Designing a nanobody against a YcfA family protein

The target, a YcfA family protein from Halobacteria: MAKGTFSGKEIVKVMVNSGIYEWDRTNGDHAILRWEPPADHDSDARTVPVPLHDEVNMGTLRSIAEQAGAKDFDEFCAWIKRNR

The starting nanobody (VHH): QVQLVESGGGLVQAGGSLRLSCAASGRNSSDYSMGWFRQAPGKEREIVGAISPFVDITYYADSVRGRVTISRDYAQNTVYLQMNSLKPEDTAVYYCAAAKRGIDLYRGNIDDIDYWGQGTQVTVSS

Structures and outcomes here all come from computation, and experiments might show something different. Numbering is sequential along each chain and follows no antibody scheme.

The site on the target includes helical residues such as S18, A68, F76, W79 and R82, strand residues W35 and R46, and loops around I20, H41 and K71. The starting nanobody meets it mainly through CDR2. Each mutant is built on the current lead, the best design so far, and compared with it. All changes are in the binder.

Q: Binder D31 in CDR1 forms a salt bridge with target R82 and a hydrogen bond with N83. Binder D56 in CDR2 forms a salt bridge with target K71 and a backbone hydrogen bond with R46. What do D31F and D56S do together?

A: They are predicted to diminish binding greatly, so the starting design stays. The mutant cannot be placed reliably on the target. Removing acidic partners of basic residues is a plausible cause, though neither change can be blamed alone.

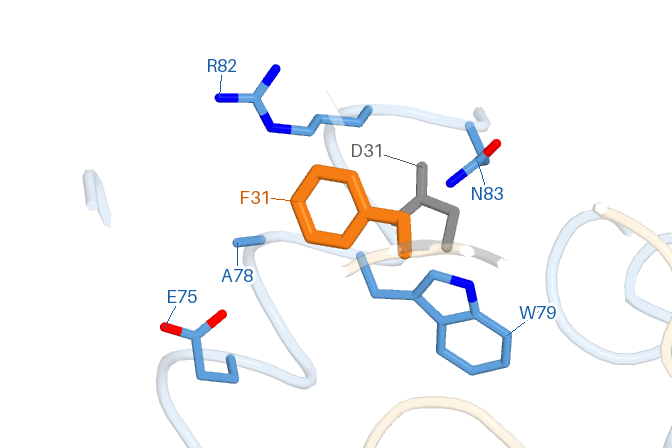
D31F is shown near target W79, R82 and N83, with the old side chain gray, the new one orange and target residues blue. Each close-up shows one of several predicted models, with close polar atoms joined by dashes; the text follows the consensus of the predictions, so the two can differ.

Q: In CDR3, R101 grazes target N17, S18 and G19, while binder G102 shares a backbone hydrogen bond with target S18. How does a mutant with R101P and G102V fare?

A: The pair is predicted to be tolerated, with no clear gain, and is not kept. Both new residues only brush the target, and the S18 bond disappears. Contacts gained elsewhere, including a backbone hydrogen bond from binder T58 to target H41, may compensate.

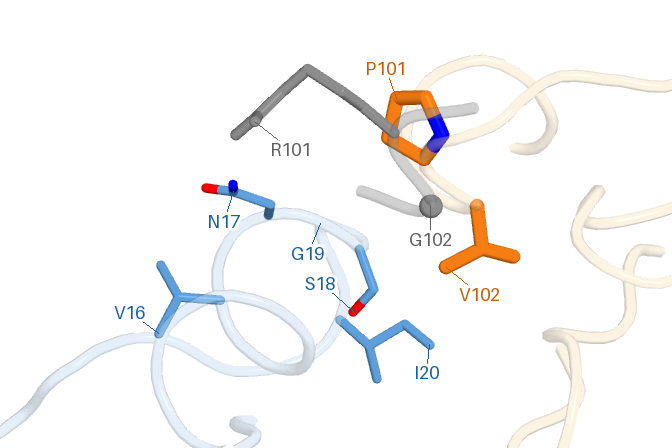
G102V and R101P are shown beside target V16 through I20.

Q: The backbones of binder G102 and I103 hydrogen-bond to those of target S18 and G19, respectively. What follows from G102W with I103T?

A: This mutant is predicted to boost binding and becomes the current lead. W102 keeps the S18 bond and lies against target G19 and I20, while T103 loses its bond to G19. The broad indole ring may add enough packing to outweigh that loss, but the changes are not tested separately.

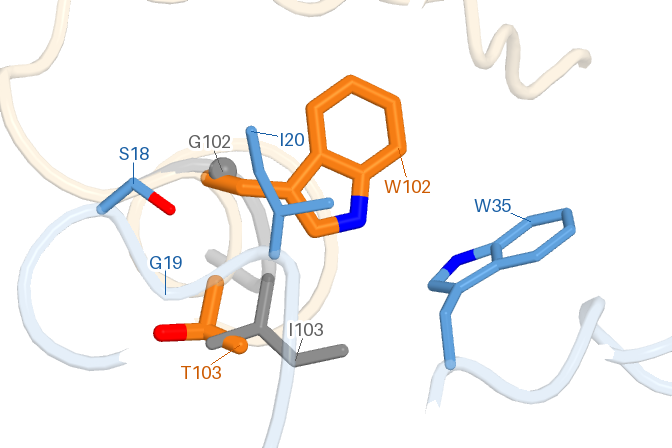
G102W and I103T are shown with target S18, G19, I20 and W35.

Q: In CDR2, V55 rests against target I20, A68 and F76, and its backbone bonds to R46. What does V55L do?

A: Leucine is predicted to be advantageous and is carried forward. It retains those contacts and also reaches target Y21, A70 and W79. The longer side chain probably fills this hydrophobic pocket more completely.

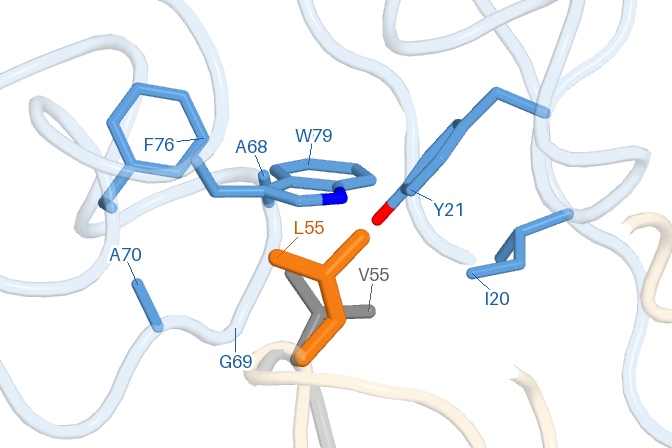
V55L is shown among target I20, Y21, A68, A70, F76 and W79.

Q: Binder L55 now occupies that pocket, and nearby I57 leans on target W35 and R46. What happens with L55T and I57F?

A: The combination is predicted to be damaging and is dropped. F57 adds contact with target I20 and Y21, but T55 trades the pocket for G69 alone, and binder D56 loses its bonds to target R46 and K71. A small polar side chain likely suits the pocket poorly, although F57 may share the blame.

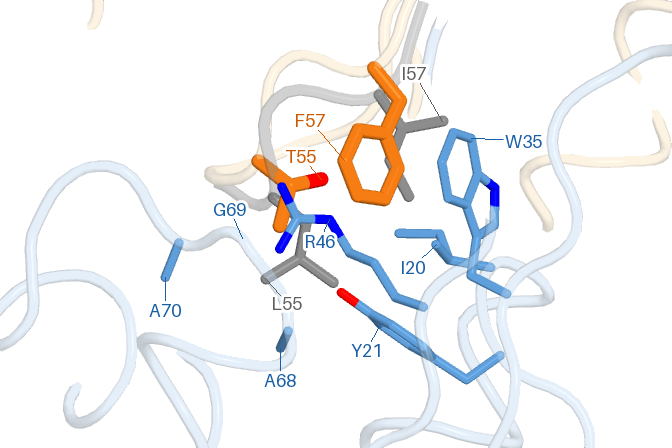
L55T and I57F are shown with target I20, Y21, W35, R46 and G69.

Q: Also in CDR2, P53 lightly contacts target I20 and W79, while binder Y59 sits against target P38 and H41. How do P53H and Y59L affect the design?

A: Binding is predicted to diminish sharply, and the current lead stands. H53 packs against W79, and L59 keeps the tyrosine's partners, but binder S52 loses target I20 and contacts around H41 shift. These differences hardly explain so large a drop; perhaps proline helps hold the loop's shape.

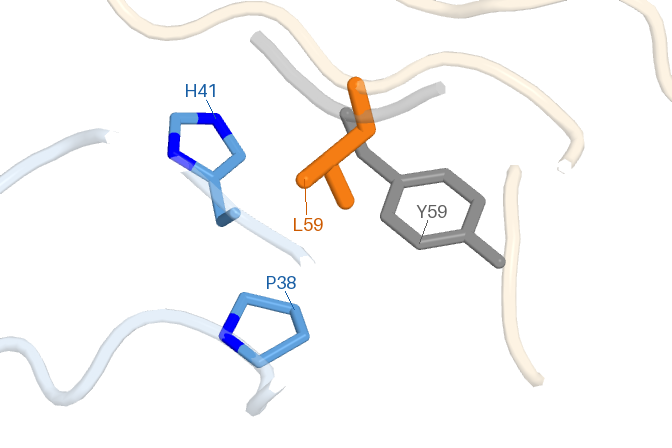
Y59L is shown next to target P38 and H41.

Q: In the current lead, CDR2 residue S52 touches target I20, and binder F54 lies against target E75 and W79. What about S52V with F54Y?

A: Together they are predicted to boost binding, and both are kept. V52 offers I20 a nonpolar partner. Y54 preserves the ring's packing, hydrogen-bonds to target R82 and makes a backbone bond with K71. Binder L55 and D56 lose their backbone bonds to target R46, but D56 gains a salt bridge with it and a backbone bond with G69. The new polar network plausibly contributes to the gain.

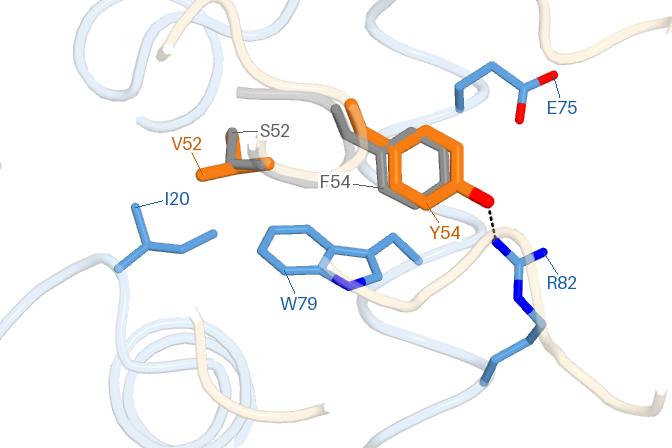
F54Y and S52V are shown with target I20, E75, W79 and R82.

Q: Binder D56 now pairs with target R46 and nestles against G69 and K71. In CDR3, R107 forms a salt bridge with target E22. What do D56E and R107Y do?

A: They are predicted to be highly damaging and are discarded. E56 keeps the G69 backbone bond and K71 contact but loses the salt bridge, and Y107 finds no lasting partner. Glutamate may be too long for this spot despite its charge, though losing the E22 pairing could matter too.

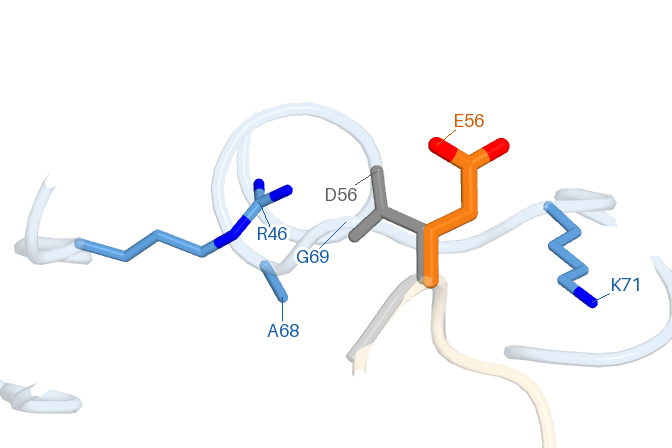
D56E is shown with target R46, A68, G69 and K71.

Q: Binder Y54 touches target E75 and W79 and bonds to K71 and R82. What is the effect of Y54F alone?

A: It is predicted to diminish binding, so tyrosine stays. F54 keeps the packing and the K71 backbone bond, but the R82 bond vanishes, and binder L55 loses contact with target W79. Since only the hydroxyl is removed, its bond to R82 appears useful.

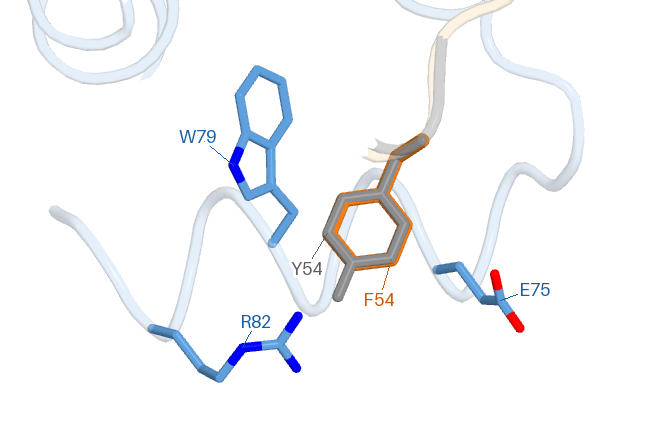
Y54F is shown beside target E75, W79 and R82.

Q: Neither S29 nor S30 in CDR1 makes persistent contact with the target. How does a mutant with S29F and S30R fare?

A: It is predicted to be advantageous and becomes the current lead. F29 has no stable target partner, while R30 lies against target R82 despite their shared positive charge. Arginines can stack, which might help, but the contacts do not clearly explain the gain or show which change supplies it.

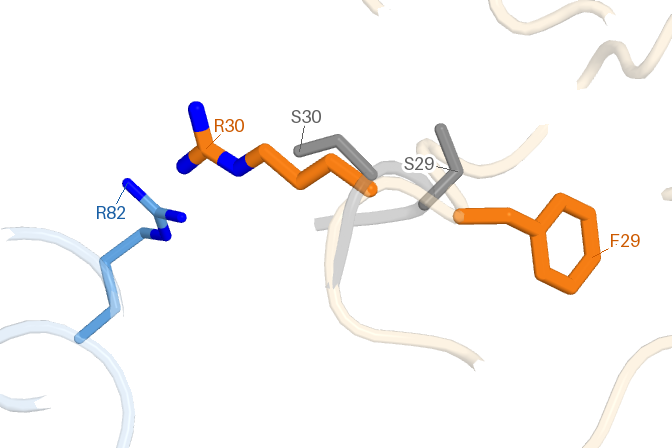
S30R and S29F are shown with target R82.

Q: Binder P53 skims target I20 and W79, and binder I57 rests on target W35. What comes of P53G with I57W?

A: This pair is predicted to be severely damaging and is left behind. No dependable arrangement of the complex emerges, so new contacts cannot be described. Glycine may loosen CDR2, tryptophan may be too bulky, or both.

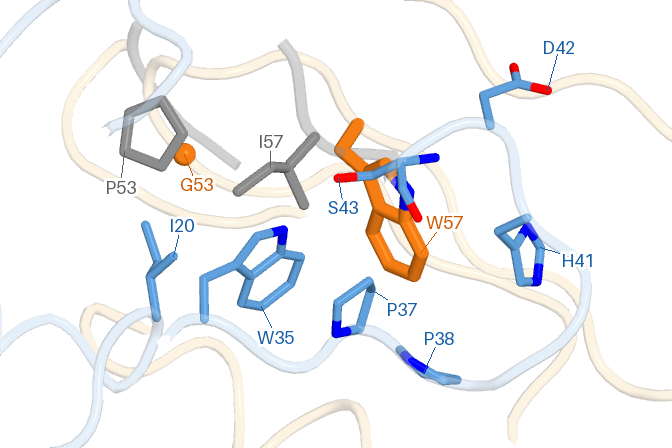
I57W and P53G are shown with target I20, W35, P38 and H41.

Q: Suppose P53G, at that same light contact, is paired with D56K, which replaces the aspartate touching target R46, G69 and K71. What then?

A: The mutant is predicted to diminish binding greatly, and the current lead remains. G53 makes a backbone bond to target K71, and K56 makes backbone bonds to target R46 and G69, but the salt bridge is gone. Binder Y54 also loses its K71 bond and E75 contact. A positive charge between basic residues is probably unfavorable, and a looser loop may add to the cost.

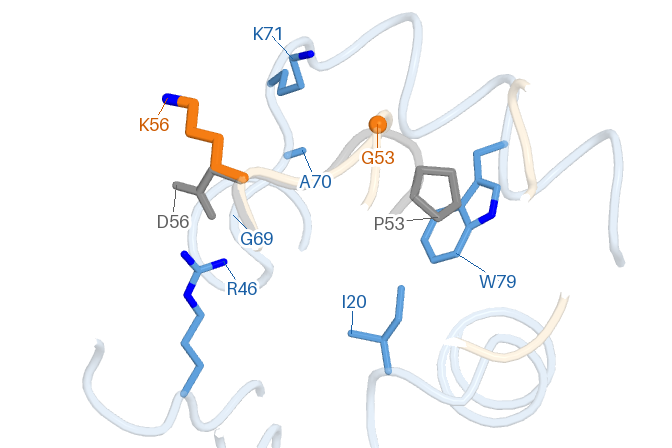
D56K and P53G are shown with target I20, R46, G69, K71 and W79.

Q: What if the only change is D56F, putting an aromatic ring where aspartate bonds to target R46 and G69 and touches K71?

A: It is predicted to be very damaging and is not adopted. F56 touches K71 and bonds to R46 through its backbone, but loses the salt bridge and the G69 bond. This single change suggests that a short acidic side chain matters here.

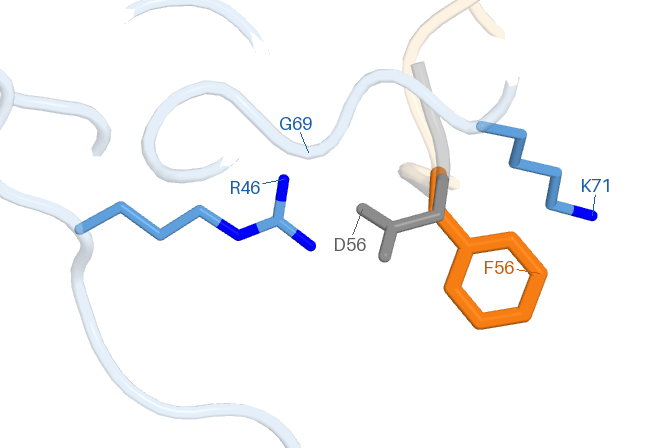
D56F is shown among target R46, G69 and K71.

Q: With F29 and R30 now in the binder, Y54 still contacts target K71, E75, W79 and R82. What does Y54F do in this setting?

A: Once more it is predicted to diminish binding, and Y54 is retained. The ring's packing and the K71 bond survive, while the R82 bond and the contact of binder L55 with target W79 are lost. The hydroxyl seems to matter with either version of CDR1.

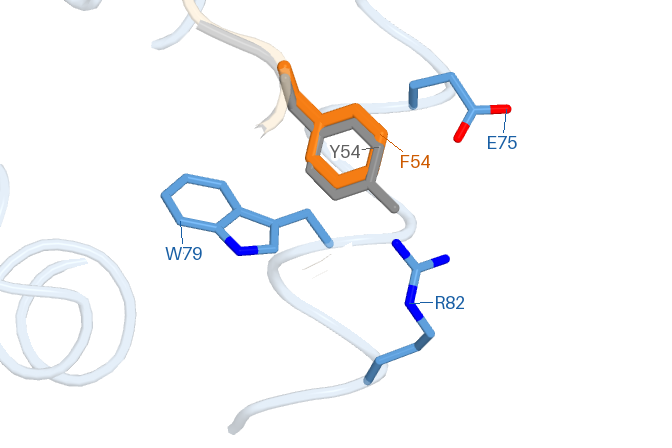
Y54F is shown with target E75, W79 and R82.

Q: Y54L puts a branched aliphatic side chain in place of the ring that meets target E75, W79 and R82. How does it compare?

A: Leucine is predicted to be strongly damaging here and is rejected. L54 keeps only W79, and neighboring binder L55 loses target A68, F76 and W79. Given the milder result with phenylalanine, the ring probably both supplies packing and helps seat L55.

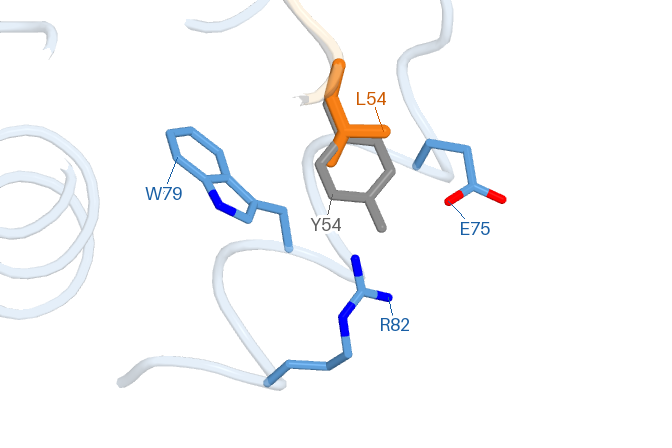
Y54L is shown near target E75, W79 and R82.

Q: In CDR3, T103 just reaches target G19. What happens when T103N accompanies Y54F, which replaces the tyrosine bonded to target R82?

A: The pair is predicted to diminish binding, so neither change is kept. N103 sits more closely against G19, while F54 holds the tyrosine's contacts except the R82 bond. Any benefit from asparagine seems too small to offset the missing hydroxyl.

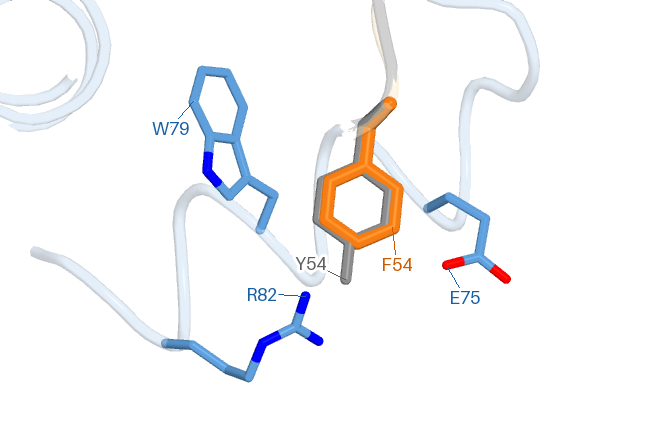
Y54F is shown alongside target E75, W79 and R82.

The best design overall carries S29F, S30R, S52V, F54Y, V55L, G102W and I103T. Together these are predicted to boost binding greatly over the start, and the interface is modelled with confidence.

Its sequence: QVQLVESGGGLVQAGGSLRLSCAASGRNFRDYSMGWFRQAPGKEREIVGAIVPYLDITYYADSVRGRVTISRDYAQNTVYLQMNSLKPEDTAVYYCAAAKRWTDLYRGNIDDIDYWGQGTQVTVSS

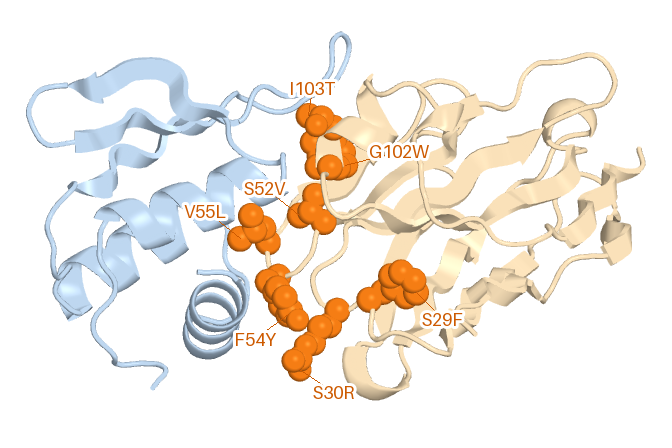
The whole final complex is shown with the target pale blue, the binder pale orange and side chains that differ from the start as orange spheres.

Against this target, the predictions favor an interface centered on binder positions 54 to 56. Position 54 does best with tyrosine, its ring against target E75 and W79 and its hydroxyl reaching R82. Position 55 favors a hydrophobic side chain of leucine's size for the pocket lined by target I20, A68, F76 and W79. Position 56 favors aspartate, short and acidic, beside target R46 and K71.

Around this core, the evidence comes from paired changes and is less certain. The predictions favor binder V52 and W102 near target I20, binder R30 and D31 near target R82, and keeping binder P53, I57, Y59 and R107. They argue against removing the hydroxyl or ring at 54 or placing phenylalanine at 56. More tentatively, they disfavor a small polar residue at 55, serine, glutamate or lysine at 56, and replacing the proline at 53, however little it touches the target.